# Substitutions in a minibinder against a thioesterase domain-containing protein

The target is a thioesterase domain-containing protein.

Target sequence: MKNPMEMTGLEFLQAMIEGHIPPASISKTIPMQPTEISEGSVTFKAQADHNHLNPLGGVHGGFAATVLDSVTGCAVHTMLPAGVGYGTIDLNVKMCRPIPQNQALIATGKVINLSKNLGISEGKIIDDEGKLYAYATATCMIIRP

Starting binder sequence: GESRRAMLRRRLYSQAASWLAHLAEKGEEEELRKQIRAFSREDLRGILDALAELPPSPSVAEARSVIEEVLA

Structure prediction before any mutation:
């Protein structure tokens, strides 16, 4: 088994899906997990619950923002060689429909453009009927050794 | 420059630490030892620092113990 420091971003995320790499610790509090990946693209499953509500009883916008941060960042990550990292410097989120509790949603991230120092990606949260719940664009700074 | 490289290195050590603890949790003792021996001493010291930042658990303690044994 290859150690994670020697994995490309695609290898790392695939290993996470396969259970060889533990999930990111944020998934313990924001229920989401990768289900599919390819170069420049990721799909997550995500589900809000009672722990993710705003004071008015709706699912907090931060739930959607966190899921979108993950899929947009991970999409960029799939394009990166071993030892190369990234950091999100801009995330713009549009809330399109209220996120339901206790319903699994599909989140996708896709690279729009990758240059030497920047990755630009977009993400969306949809249901199984294709309804759009939230949308984001992200700019990631690429960090090279 | 150097602050971004240091941050990248810390992130890589955090990833490795979580992975080694995961091997310990799965009971993969021989693989854990094999992988720890493959890291350089400098990397093992960075991984130890990262393990210290994880919540205590038997798997974190086992990974730490094996690394300390190799560094001794």

All structures here, and the effect of every substitution, come from computational prediction rather than measurement.

## Round 1: S18A/F39V

Problem: What happens when S18A, in helix 1, and F39V, in a loop, shrink two binder side chains?

Solution: The pair is expected to reduce affinity. F39 rests against target N3, which valine only grazes, while position 18 stays marginal to target P22. Binder D43 gains contact with target M5. Losing the ring may be the cost, but neither substitution is tested alone. The starting design remains the template.

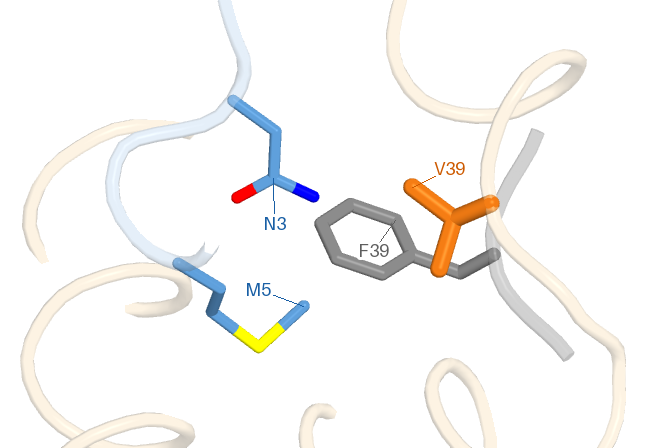
F39V beside target N3 and M5, with the old side chain gray, the new one orange and target residues blue. The close-ups each come from a single predicted structure, whose polar contacts are dashed; the description keeps to bonds found in a majority of the models.

## Round 2: R11M

Problem: How does the binder fare when R11M removes a positive charge from helix 1?

Solution: The predicted effect is positive, and R11M enters the template. Arginine hydrogen-bonds to the backbone of target Y86, whereas methionine only brushes target Y86 and I143. However, binder L8 now reaches target R144, and binder L12 reaches target G83. Giving up the bond may let the neighboring helix surface settle better.

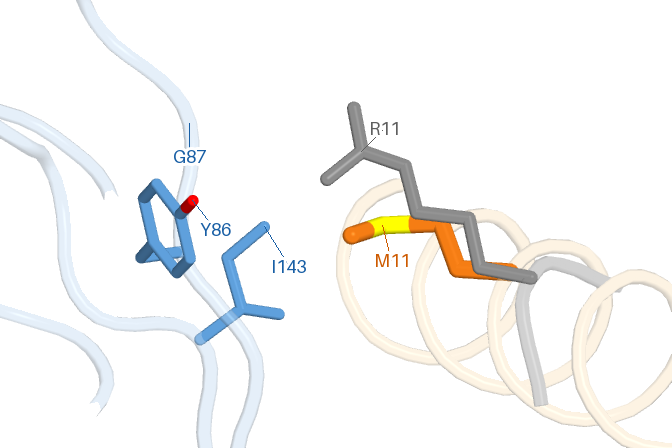
R11M with target Y86, G87 and I143.

## Round 3: R4I/Q35I

Problem: R4I/Q35I puts isoleucine into helices 1 and 2. What should we expect?

Solution: This is predicted to destabilize the complex greatly. In the template, R4 lies against target M141 and Q35 hydrogen-bonds to the backbone of target M1. Isoleucine has neither arginine's reach nor glutamine's amide, but the variant cannot be placed reliably on the target, so its contacts and the cause remain uncertain.

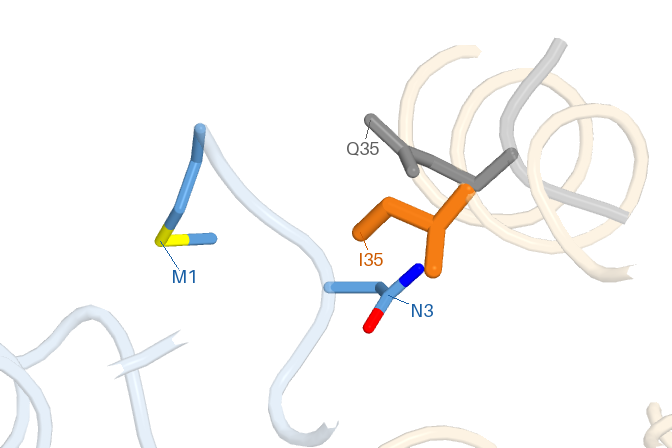
Q35I with target M1 and N3.

## Round 4: L8S

Problem: Does L8S, which brings a small polar residue into helix 1, help or hurt?

Solution: It is computed to be strongly unfavorable. Leucine nestles against target I143, R144 and P145. Serine instead hydrogen-bonds to the backbone of target G83, and binder Q15 loses target P4. The new bond apparently cannot repay the lost nonpolar packing.

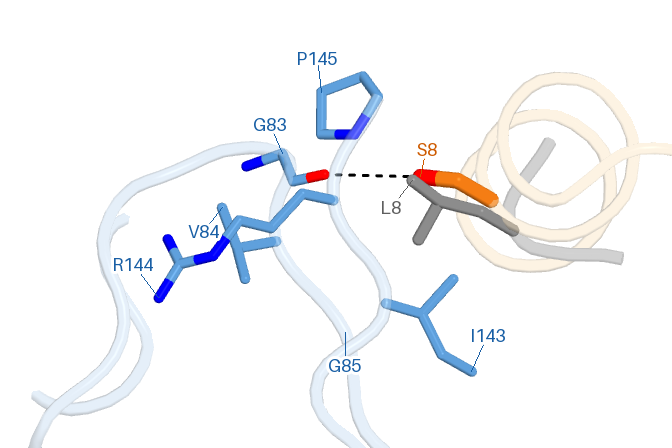
L8S with target G83 to G85 and I143 to P145.

## Round 5: L8H/F39L

Problem: What about histidine at the same helix position, paired with leucine in the loop, as L8H/F39L?

Solution: Affinity is expected to fall sharply. H8 hydrogen-bonds to the backbone of target G83 and touches target G83, V84 and I143, but gives up R144 and P145. L39 scarcely reaches target N3. Binder L12 also loses target G83, and binder W19 loses target I21. Either substitution could be responsible.

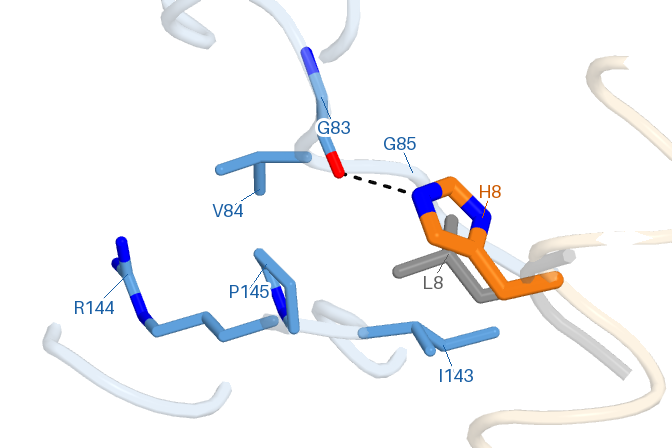
L8H with target G83 to G85 and I143 to P145.

## Round 6: W19Q

Problem: W19Q trades an indole ring in helix 1 for an amide. What follows?

Solution: The predicted effect is strongly negative. Tryptophan covers target M1, N3, P4 and I21, and glutamine keeps all but N3. Binder A16 loses target M5, although binder H22 gains target I21. A slim polar side chain probably buries this largely nonpolar patch less well than a broad ring.

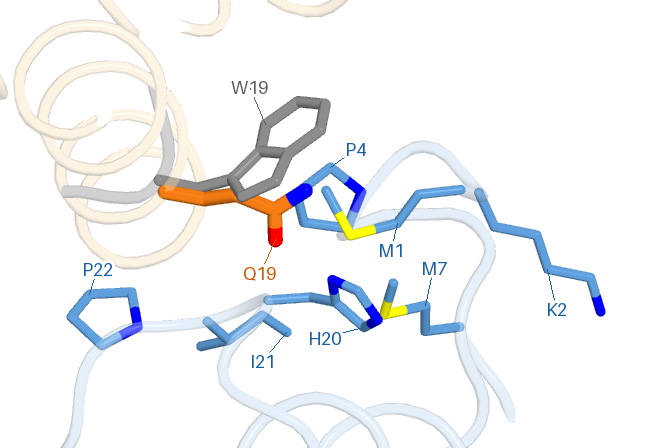
W19Q amid target residues including M1, P4 and I21.

## Round 7: Q15Y/A16I

Problem: What comes of enlarging two neighbors in helix 1 through Q15Y/A16I?

Solution: A large reduction in affinity is expected. Y15 keeps glutamine's contact with target F12 but loses P4, while I16 adds target P4 to alanine's contact with M5. Binder L12 and W19 lose target G83 and I21, respectively. The combined bulk may displace the helix.

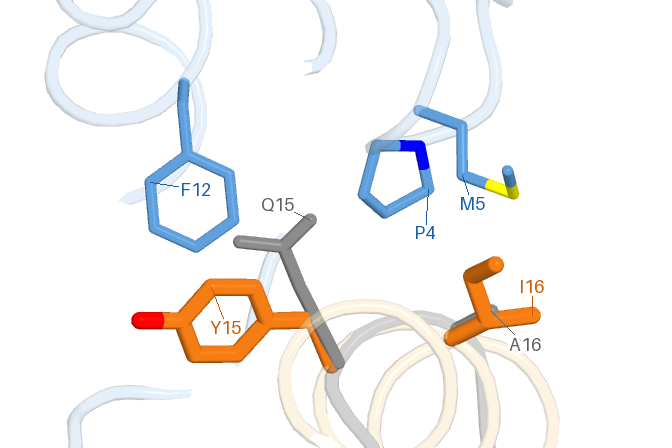
Q15Y/A16I with target P4, M5 and F12.

## Round 8: A6Q

Problem: How does the complex respond to A6Q, a longer, polar side chain early in helix 1?

Solution: Predicted affinity is essentially unchanged, and the template keeps A6. Neither alanine nor glutamine makes a lasting contact with the target here, which probably explains the indifference.

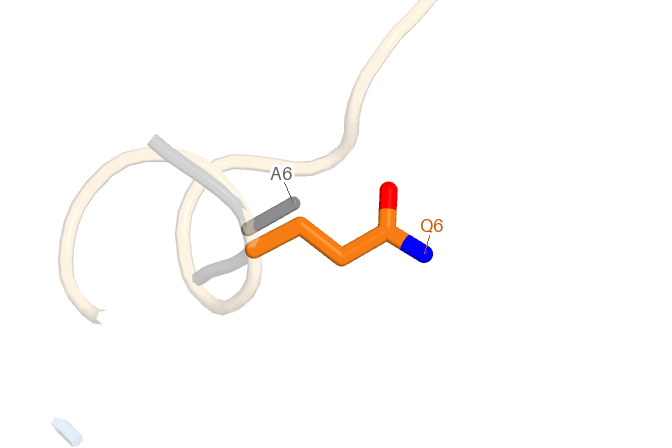
A6Q, with no target residue close enough to be drawn.

## Round 9: L8A/Y13F

Problem: L8A/Y13F shortens one helix 1 side chain and strips the hydroxyl from another. Which way does the prediction move?

Solution: The pair is computed to be highly unfavorable. A8 still touches target I143 and P145 but loses R144, and binder Q15 loses target P4. F13 meets target M5 just as tyrosine does. The serine result casts suspicion on position 8, though this round cannot separate the two substitutions.

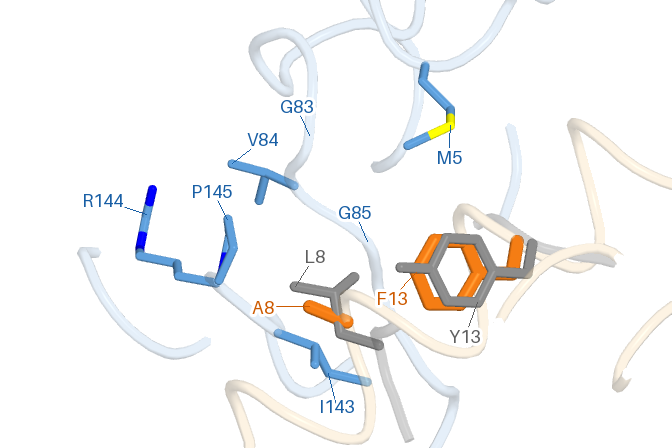
L8A/Y13F with target residues including M5 and I143 to P145.

## Round 10: A16L

Problem: What does A16L, a larger nonpolar side chain in helix 1, do by itself?

Solution: Its predicted effect is about neutral, so the template stands. Leucine keeps target M5 and adds P4, and binder K26 gains a hydrogen bond to the backbone of target G19. Meanwhile binder R5, L12 and Y13 lose target P145, G83 and M5, respectively. Gains and losses seem to cancel.

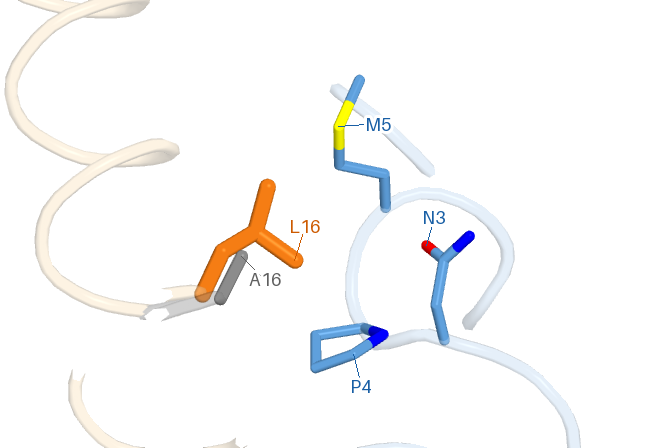
A16L with target N3, P4 and M5.

## Round 11: R5D/L8V

Problem: Suppose R5D/L8V reverses a charge and shortens a leucine in helix 1. What results?

Solution: The complex is predicted to be greatly destabilized. Arginine lies against target P145, which aspartate hardly reaches. V8 retains target I143 but loses R144 and P145. Together they appear to loosen the hold on the end of the target chain.

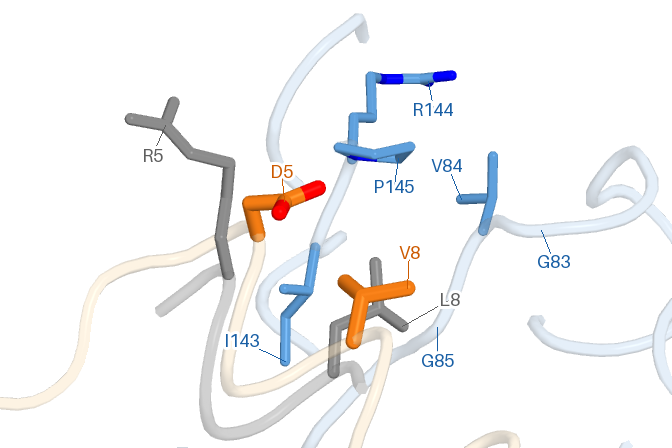
R5D/L8V with target G83 to G85 and I143 to P145.

## Round 12: F39K

Problem: F39K replaces the loop's aromatic ring with a flexible, charged chain. How does that trade turn out?

Solution: It is expected to reduce affinity substantially. Lysine hydrogen-bonds to target N3, where phenylalanine offers packing, and binder H22 loses its bond to the backbone of target G19. Although asparagine is polar, a ring against it may seat the binder better than a hydrogen bond does.

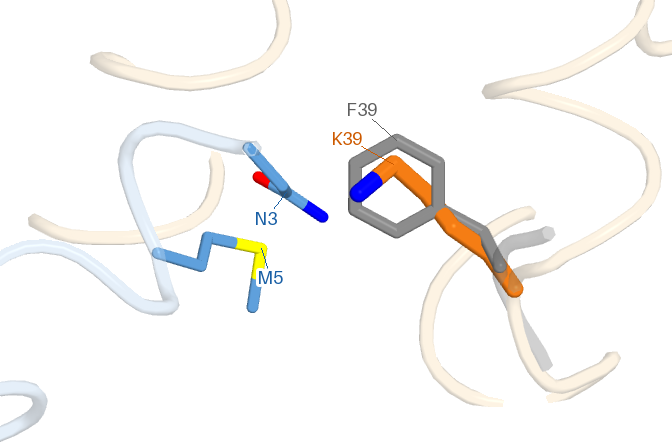
F39K with target N3 and M5.

## Round 13: W19Q/H22K

Problem: What if W19Q returns with a lysine one turn along helix 1, as W19Q/H22K?

Solution: The computed effect is strongly negative. In the template, W19 spans target M1, N3, P4 and I21, while H22 touches target P22 and bonds to the backbone of target G19. The variant has no dependable binding geometry to compare. Since W19Q is already damaging alone, the role of H22K is unresolved.

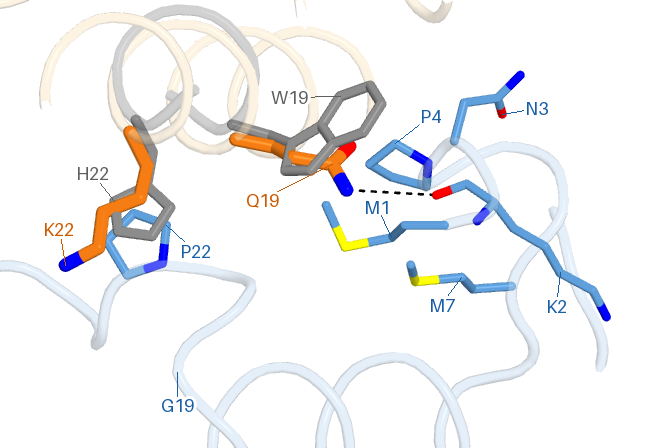
W19Q/H22K with target residues including M1, N3, P4, G19 and P22.

## Round 14: W19I/F39Q

Problem: How do isoleucine in helix 1 and glutamine in the loop, W19I/F39Q, compare with the aromatic residues they replace?

Solution: They are predicted to destabilize the complex severely. I19 keeps target P4 and I21 but loses M1 and N3, and Q39 exchanges packing for a hydrogen bond to target N3. Binder E31 and Q35 make new contacts with target M1, yet binder Q15 loses target P4 and binder A16 loses target M5. Both missing rings may contribute.

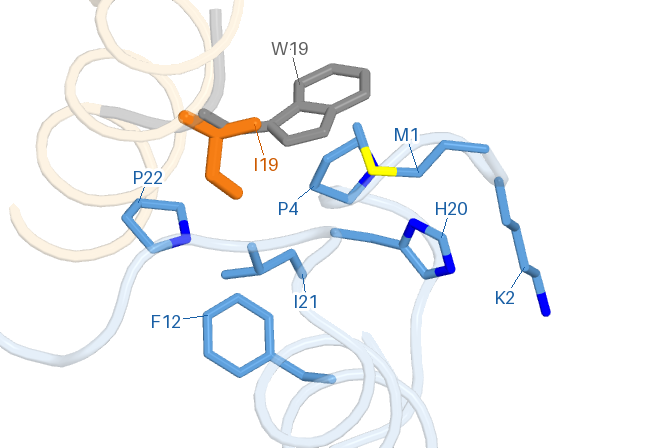
W19I amid target residues including M1, P4 and I21.

## Round 15: R5L/L12V

Problem: Where does R5L/L12V, removing a charge and trimming a side chain in helix 1, leave the design?

Solution: Predicted affinity drops steeply. L5 only skims target P145, which arginine contacts more fully. V12 keeps target M5 but loses G83, and binder Y13 loses target M5. Shorter reach is a plausible cause at either position.

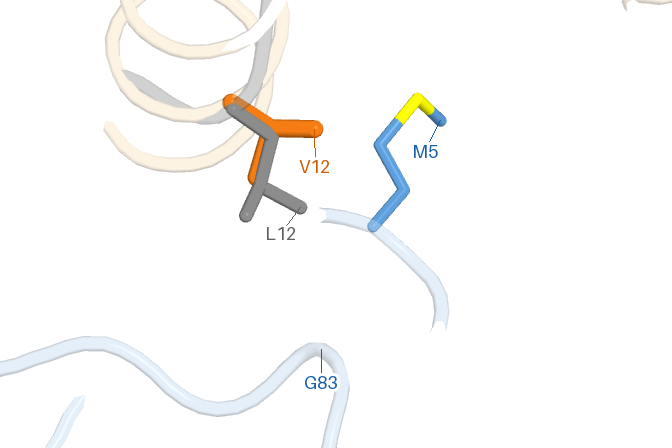
L12V with target M5 and G83.

## Round 16: M11V/Q15I

Problem: M11V/Q15I places two beta-branched residues in helix 1. What is the effect?

Solution: The combination is computed to be unfavorable. V11 lacks even methionine's light touch on target Y86 and I143, while I15 preserves the contacts with target P4 and F12. Binder R5 and L12 lose target P145 and G83, respectively. Branching near the backbone tends to suit helices poorly and may shift this one.

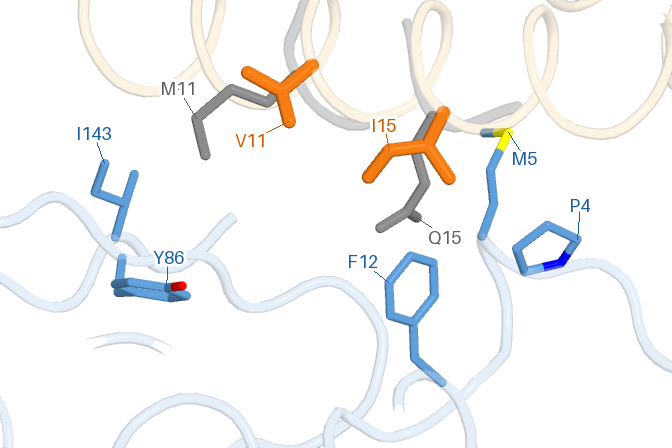
M11V/Q15I with target P4, M5, F12, Y86 and I143.

## Round 17: L12Q/A16L

Problem: What happens when A16L is joined by a polar residue one helical turn earlier, in L12Q/A16L?

Solution: The pair is expected to enhance affinity, and both substitutions join the template. Q12 keeps leucine's contact with target M5 and replaces its packing against target G83 with a backbone hydrogen bond. As before, L16 adds target P4, binder K26 bonds to target G19, and binder Y13 loses target M5. Because A16L alone is neutral, L12Q appears to supply the gain, at least alongside L16.

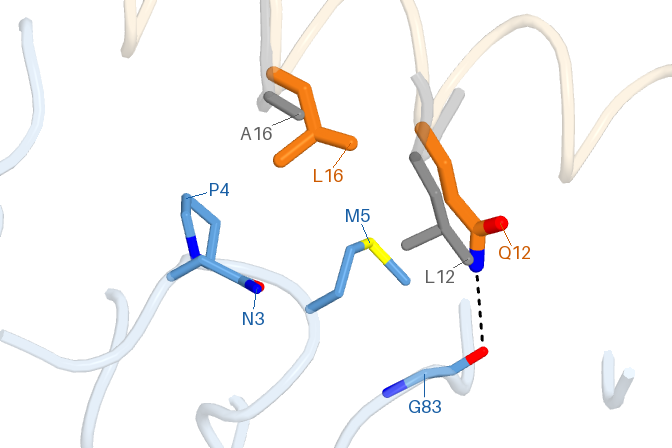
L12Q/A16L with target N3, P4, M5 and G83.

## Round 18: W19F/A63V

Problem: How does the new template take W19F/A63V, a smaller ring in helix 1 and a valine in helix 4?

Solution: Computed stability stays about level, and neither substitution is kept. Like tryptophan, F19 covers target M1, N3, P4 and I21. Binder L16 gains target N3, and binder E31 bonds to the backbone of target M1. Position 63 has no persistent target contact in either form. A smaller aromatic face seems sufficient at position 19.

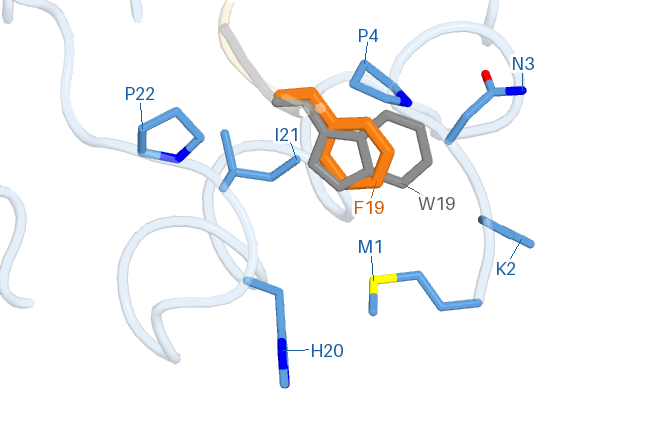
W19F amid target residues including M1, N3, P4 and I21.

## The design with R11M/L12Q/A16L

The best design overall is the template from round 17, which carries R11M/L12Q/A16L and is predicted to bind far better than the start, with a confidently modelled interface.

Final sequence: GESRRAMLRRMQYSQLASWLAHLAEKGEEEELRKQIRAFSREDLRGILDALAELPPSPSVAEARSVIEEVLA

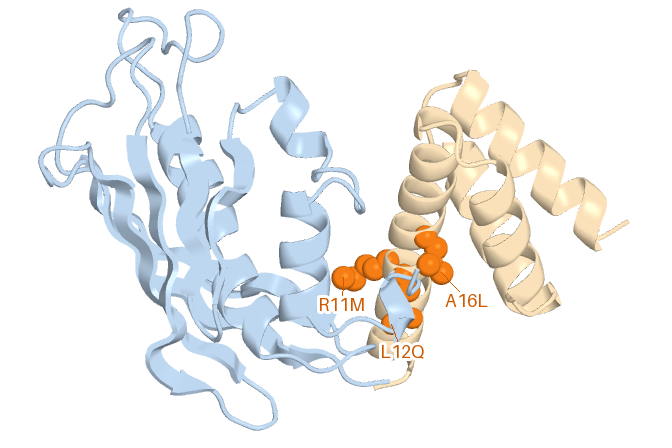
The whole final complex, with the target pale blue, the binder pale orange and the side chains of R11M/L12Q/A16L as orange spheres.

## What does this target want from a binder?

The predictions favor an interface carried mainly by binder helix 1. They prefer leucine at position 8, against target I143 to P145, and an aromatic ring at 19, over target M1, N3, P4 and I21. Between these, they favor methionine over arginine at 11, and glutamine at 12, bonding to the backbone of target G83, together with leucine at 16 against target P4 and M5. In the loop, they prefer phenylalanine at 39 against target N3.

The favored design also keeps binder R4 against target M141, binder Q15 against target P4 and F12, and hydrogen bonds from binder H22 and K26 to target G19 and from binder Q35 to target M1. None of these residues is tested alone.

The predictions argue against small or polar residues at 8 and nonaromatic ones at 19 or 39, although part of that evidence comes from paired substitutions. At 8 and 39, a hydrogen bond gained at the expense of packing is computed to be a poor trade, whereas the favored glutamine at 12 makes its bond while staying against target M5.